# Fitting a minibinder to a bacterial DUF2272 protein

The surface covered by this 63-residue minibinder was mostly loop, with a few helical residues alongside. It belonged to a bacterial DUF2272 domain-containing protein, and it offered a mixture of nonpolar, polar and charged groups.

Target sequence: MATAYVKRLVTIAEEQYNNFHLDSESDADLSKQIKKYWTDLGLSFPGVATAWSAIFISWCVQKAGATKNEFLFSAAHARFVNAAIQNMLANKGVFKAFPYHDIEPNLGDIIQHNRGNNTYDFQFAKMNKAYESHSAIVVEKGTDSKGNYVLTIGGNESDSIRKKQIRLNDKWRIIKRKINPYISIVQNLK

Starting binder sequence: SSENIKRMMRMTAGLIKARTRELALMEKSGGKTEANKRHISDLKVLIEFAKNLYKQLKEELAQ

Modelled complex:
């Protein structure tokens, strides 16, 4: 059963998708919203050409009501994932990151994967605070004729806000992929 | 393979260039908020890590 926080987070991410998935970051409406993502987090806006995918995640998590003590709001996926790994290691907090194959993804979780044909793994994410990656928020979990899945919403995907499907196996674990492999799941317990 | 290493080098070089431009923009236009300072610090770490990765890939390619 999703918590009130998780329901707010999913609603906020879905609203951003519904409002902007047909826009590009160069379009006036989405450009204005991207600026808001930065400034609401207390950051100066560096222009839409600057990568904003991690800012989008941080903005959604904060907008839903998480505090600085609960989540390390950052413009870098690696940074807030590393903080969540430290939470897991210390068994503290409400955002705890695990190897992607170790847990079943649920609503409000954040799934991290490689980009740029990199092959970083969870051990690398545990030891490093800065490297290129991508993450997105789980907004739906279900089963169709092809099996189990989750849907995620992420920012700066094809210069927009996109919803993507991630296939799960019969044990509800993310299926391994060769190109840009998954790294971690940030478990949302808030 | 050698071609995979070259591809990784090109992507890493692109990252260094893009993040260096971002850092310059943030240092010029960024306020003194703690969020801006943390972002600038994270960019510096990211750029340094990417430069080291590029060097490692270049050395591997030469072998």
């Amino acid at each position: 059963m999703a918590t009130a926080y998780v329901k707010r987070l999913v609603t906020i991410a879905e609203e951003q998708y519904n409002n902007f998935h047909l826009d590009s970051e160069s379009d006036a409406d989405l450009s204005k919203q991207i600026k808001k993502y930065w400034t609401d987090l207390g950051l100066s806006f560096p222009g839409v050409a600057t990568a904003w995918s991690a800012i989008f995640i941080s903005w959604c998590v904060q907008k839903a009501g998480a505090t600085k003590n609960e989540f390390l709001f950052s413009a870098a996926h690696a940074r807030f994932v590393n903080a969540a790994i430290q939470n897991m290691l210390a068994n503290k907090g409400v955002f705890k990151a695990f190897p992607y194959h170790d847990i079943e993804p649920n609503l409000g979780d954040i799934i991290q994967h490689n980009r740029g044909n990199n092959t970083y793994d969870f051990q690398f994410a545990k030891m490093n605070k800065a490297y290129e990656s991508h993450s997105a928020i789980v907004v739906e979990k279900g089963t169709d004729s092809k099996g189990n899945y989750v849907l995620t919403i992420g920012g700066n995907e094809s210069d927009s806000i996109r919803k993507k499907q991630i296939r799960l196996n019969d044990k509800w674990r993310i299926i391994k992929r060769k190109i840009n492999p998954y790294i971690s799941i940030v478990q949302n317990l808030k | 393979s050698s071609e995979n290493i070259k591809r990784m080098m090109r992507m890493t070089a692109g990252l260094i260039k893009a993040r260096t431009r971002e850092l310059a923009l943030m240092e010029k236009s960024g306020g003194k908020t703690e969020a801006n300072k943390r972002h600038i610090s994270d960019l510096k770490v990211l750029i340094e890590f990417a430069k080291n990765l590029y060097k490692q890939l270049k050395e591997e390619l030469a072998q």

Every structure and outcome here was computed with a structural model, so each is a plausible prediction that no measurement has verified.

At the outset, the binder's first helix rested against target G116, N117 and P46, while its second reached target L43, S44, A75, R79 and A130. Each variant was built from, and compared with, the best design so far, which we will call the working design.

## E22D/V45R

If the binder took on E22D/V45R, the model suggested, its engagement with the target would likely be impaired. In the first helix, E22 had only grazed target W38 and T50, and in the second, V45 had no consistent partner. The variant could not be placed reliably, and those sparse contacts did not explain why. We stayed with the starting sequence.

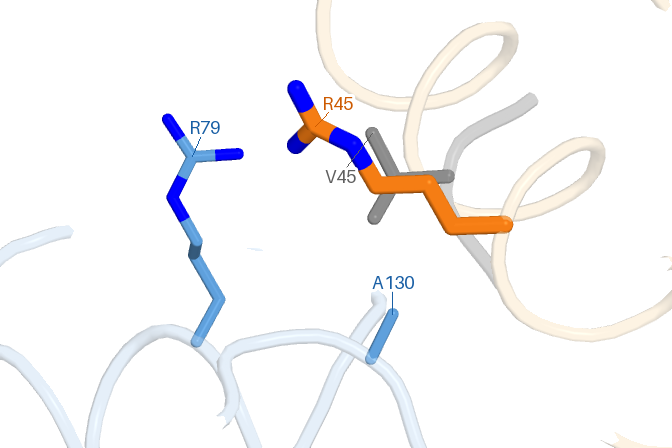
V45R is shown near target R79 and A130, with the old side chain gray, the new one orange and target residues blue. In every panel, a dashed line is a polar contact in that particular model; the text follows the consensus of the predictions, so the two can differ.

## G30N/D42S

Predicted binding under G30N/D42S was impaired. G30, in the binder's connecting loop, had brushed target S44, while D42 in the second helix had formed a salt bridge with target R79. No dependable pose emerged. Serine cannot supply that negative charge, a plausible cause, although losing a flexible loop glycine may also have mattered. Neither substitution was kept.

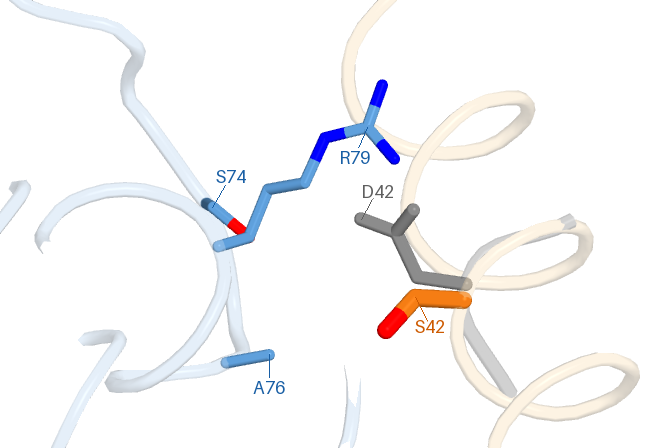
D42S is shown beside target S74, A76 and R79.

## M8R

For M8R, the model expected binding to fall. This first-helix methionine had made no lasting contact with the target, and with arginine the binder's placement became uncertain. The contacts offered no explanation, and the working design stood.

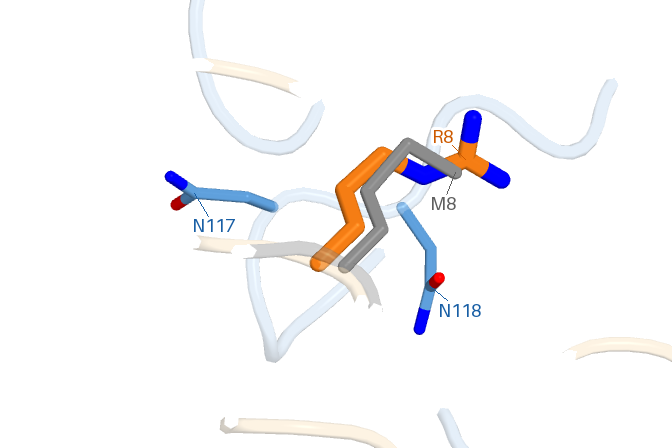
M8R is shown near target N117 and N118.

## M11F

With M11F, the binder's predicted engagement was greatly enhanced. Methionine on the first helix had touched only target G116, whereas phenylalanine lay against R115, G116 and E132. A broad, rigid ring probably covered this loop surface better, since glycine leaves its backbone accessible.

Elsewhere, binder N4 gained a hydrogen bond to target N117 and binder R38 met target L72, though it also approached the like-charged R79. Binder A35 and H39 lost contact with target G42 and L43, respectively. This variant became the working design.

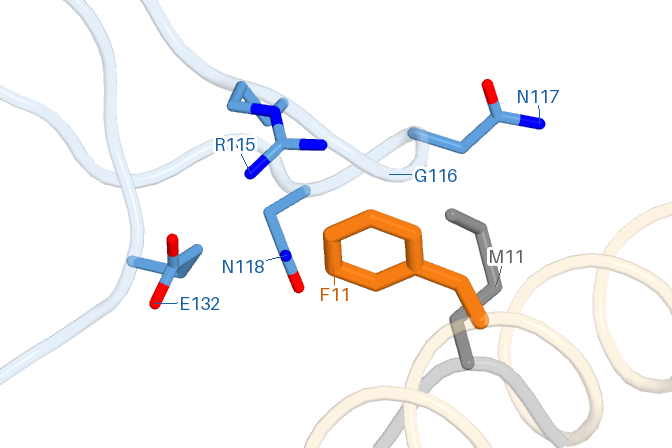
M11F is shown with target R115, G116 and E132.

## H39I

Modelled binding under H39I was severely impaired. Histidine on the second helix had nestled against target A75, and with isoleucine the model found no convincing arrangement. Perhaps a branched side chain could not fit where the flat, polar ring had. Histidine stayed.

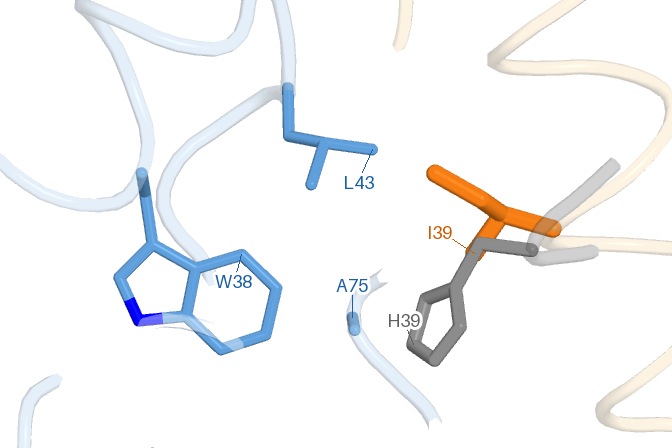
H39I is shown among target W38, L43 and A75.

## M8R/L15Q

For M8R/L15Q, both in the first helix, the model expected binding to rise. By now M8 touched target N117, and arginine kept that contact while adding a hydrogen bond to N118. Glutamine retained leucine's packing against target E132 and donated a hydrogen bond to it, sensible chemistry beside a carboxylate.

Recall that M8R alone had fared worse. The difference might have come from F11, from Q15 or from both, so neither new substitution earned sole credit. We carried both forward.

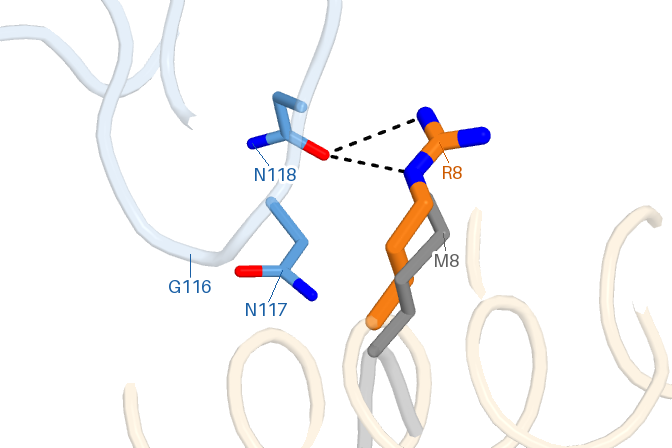
M8R is shown beside target G116, N117 and N118.

## F11I/E22L

If the binder adopted F11I/E22L, its engagement was predicted to suffer badly. On the first helix, F11 had spanned target R115, G116 and E132, and E22 had rested on target T50. The variant had no reliable pose. Losing the ring was a likely cause, but E22L could have contributed, and both were dropped.

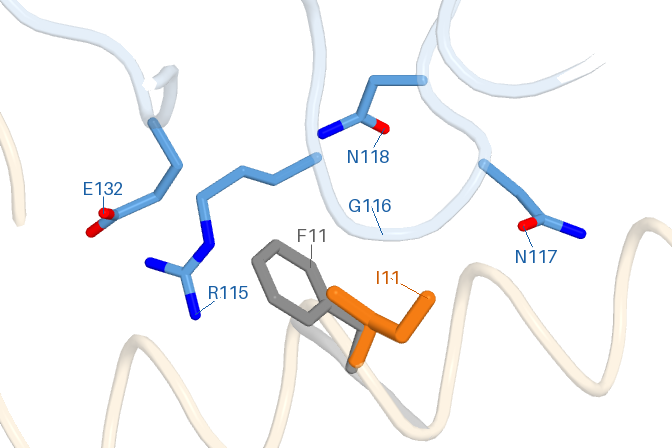
F11I is shown with target R115, G116 and E132.

## R7L/N36I

Computed binding under R7L/N36I was roughly preserved. Leucine in the first helix leaned on target N117, as arginine had. Isoleucine in the second kept contact with target L43 but gave up asparagine's hydrogen bonds to the S44 backbone and side chain. Those bonds seemed dispensable in this pairing, perhaps because nonpolar packing compensated. The working design was unchanged.

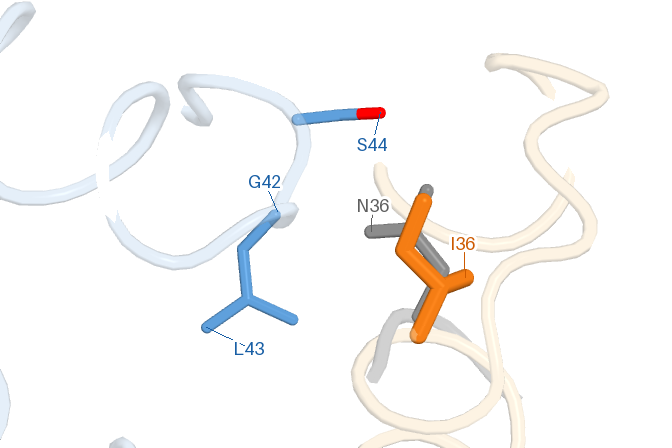
N36I is shown beside target G42, L43 and S44.

## N4E/R38Q

For N4E/R38Q, the model expected binding to hold. Position 4, early in the first helix, lost its hydrogen bond to target N117. In the second helix, glutamine surrendered arginine's hydrogen bond to the target F73 backbone and only skimmed R79. Relief from repulsion between the two arginines may have offset these losses. The pair was not retained.

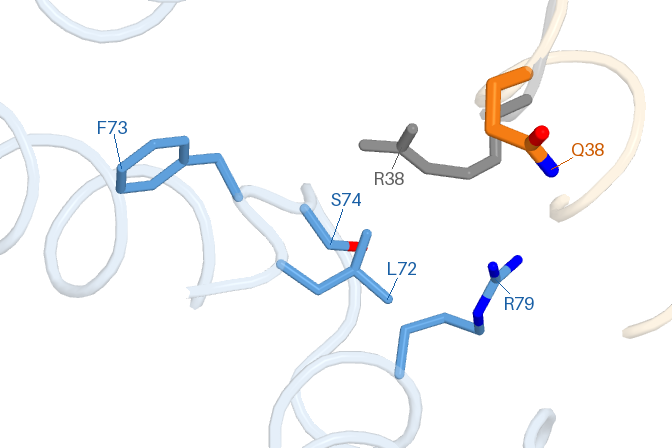
R38Q is shown near target L72, F73 and R79.

## F11E

If the binder took on F11E, its modelled engagement would likely be much impaired. The ring's packing across target R115, G116 and E132 gave way to an uncertain pose. Glutamate might seem a partner for R115, but it probably sacrificed too much nonpolar surface while bringing negative charge near E132. We kept phenylalanine.

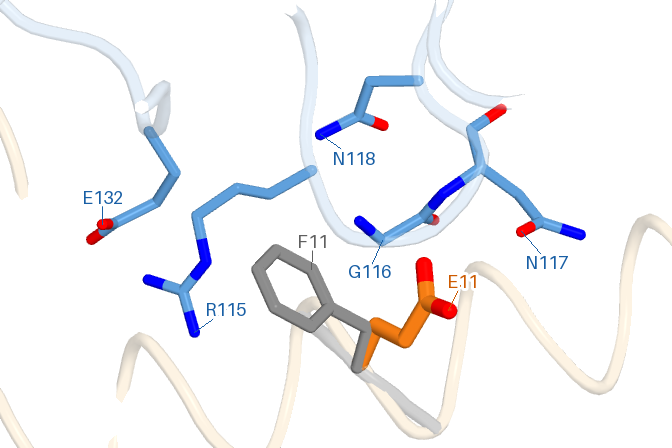
F11E is shown with target R115, G116 and E132.

## R38E/H39E

Predicted binding under R38E/H39E was sharply impaired. On the second helix, R38 had engaged target F73 and R79, and H39 had touched A75. Although glutamates might have attracted R79, the model could not settle on a complex. Given H39I, losing histidine may have been enough, but this pair did not separate the effects. It was discarded.

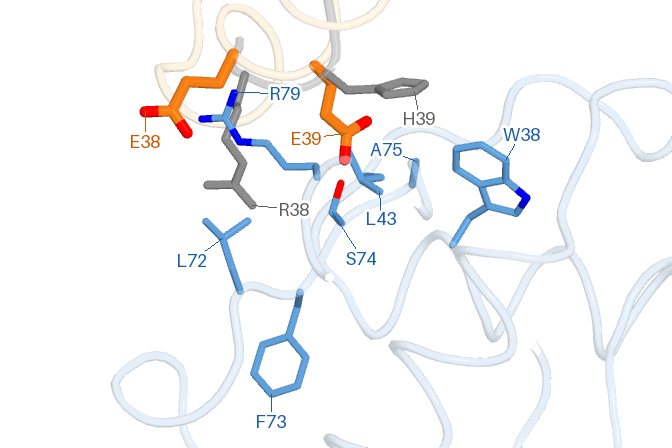
R38E/H39E is shown near target F73, A75 and R79.

## F11E/F49V

For F11E/F49V, the model expected binding to fall steeply. Besides removing the ring beside target G116, this variant shortened F49, which had reached from the second helix to the target aromatics Y120, F124 and Y131. No trustworthy placement remained. Because F11E was already very damaging alone, valine's cost could not be judged. Neither was kept.

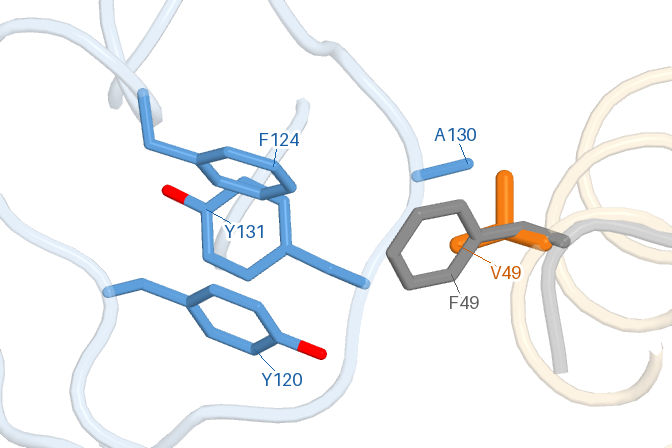
F49V is shown among target Y120, F124, A130 and Y131.

## F11E/A35S

With F11E/A35S, predicted engagement was again greatly impaired, and the pose was unresolved. A35 on the second helix had touched target L43, a nonpolar neighbor that might suit serine less well. Still, losing F11's packing against target R115, G116 and E132 could have accounted for the result. The working design stood.

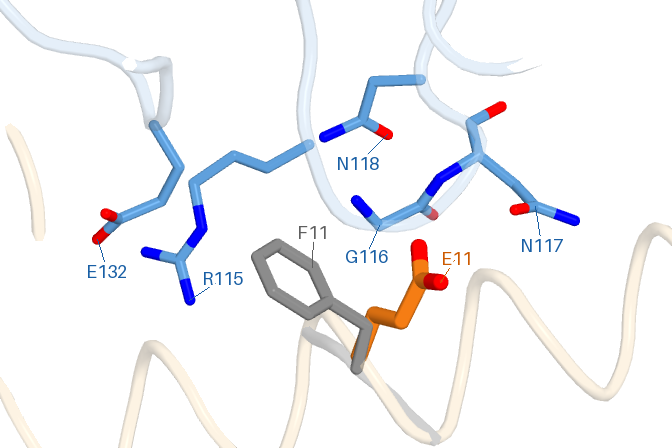
F11E is shown beside target R115, G116, N117 and E132.

## Q15T/G31L

Computed binding under Q15T/G31L was improved. Threonine in the first helix preserved both the packing and the hydrogen bonding with target E132. In the binder's loop, glycine had lacked a steady partner, whereas leucine reached target L43 and S44. That added packing was an appealing explanation, though neither substitution was tested alone. Both entered the working design.

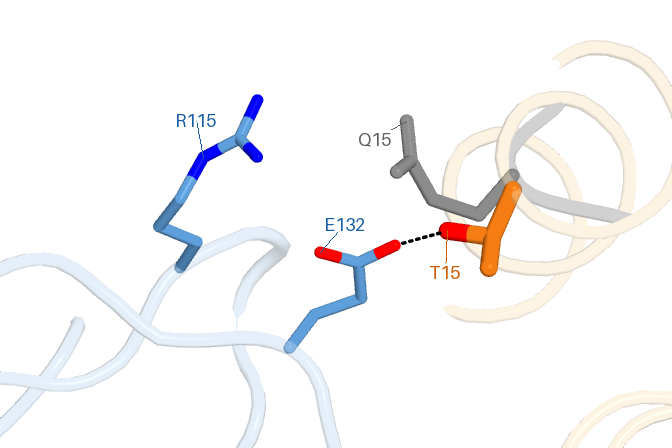
Q15T is shown near target R115 and E132.

## L31D/R38D

For L31D/R38D, the model expected a large fall in binding. Aspartate in the loop traded packing against target L43 and S44 for a hydrogen bond to S44. In the second helix, D38 lost arginine's contacts with target L72, F73 and R79. Hydrogen bonds from binder T15, S29 and T33 also disappeared, suggesting that the short, charged replacements unsettled the wider interface. Both were set aside.

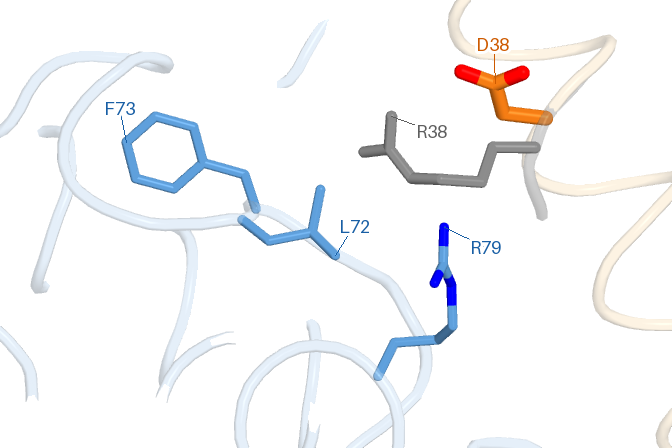
R38D is shown beside target L72, F73 and R79.

## The resulting design

The best design overall carried M8R/M11F/L15T/G31L. It ranked far above the start, and its interface was predicted with confidence.

Final binder sequence: SSENIKRRMRFTAGTIKARTRELALMEKSGLKTEANKRHISDLKVLIEFAKNLYKQLKEELAQ

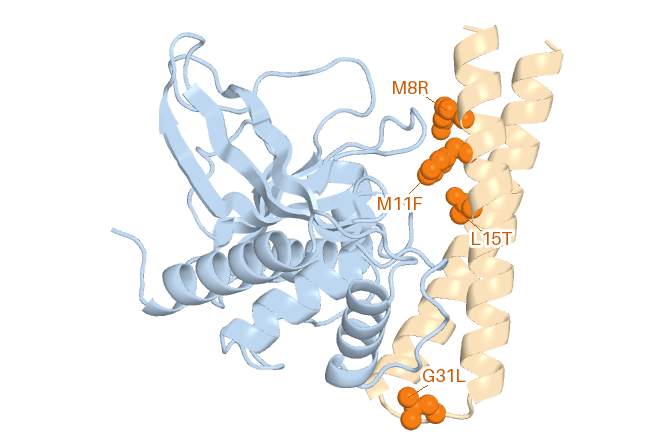
The whole complex is shown with the target pale blue, the binder pale orange and side chains that differ from the start as orange spheres.

So what did this target want from a binder? The predictions most clearly favored an aromatic ring at binder position 11, against target R115, G116 and E132, and histidine at 39, against target A75. With less certainty, since they were judged in pairs, they favored a hydrogen-bond donor at 15 facing target E132, leucine at 31 beside target L43, and an acid at 42 opposite target R79. Arginine at 8 was favored only in company with F11 and a polar residue at 15.

Binder positions 4, 7, 36 and 38 tolerated the pairs R7L/N36I and N4E/R38Q. What the predictions disfavored was giving up the ring at 11 or 39, or introducing paired acids at 31 and 38 or at 38 and 39, even with a target arginine close by.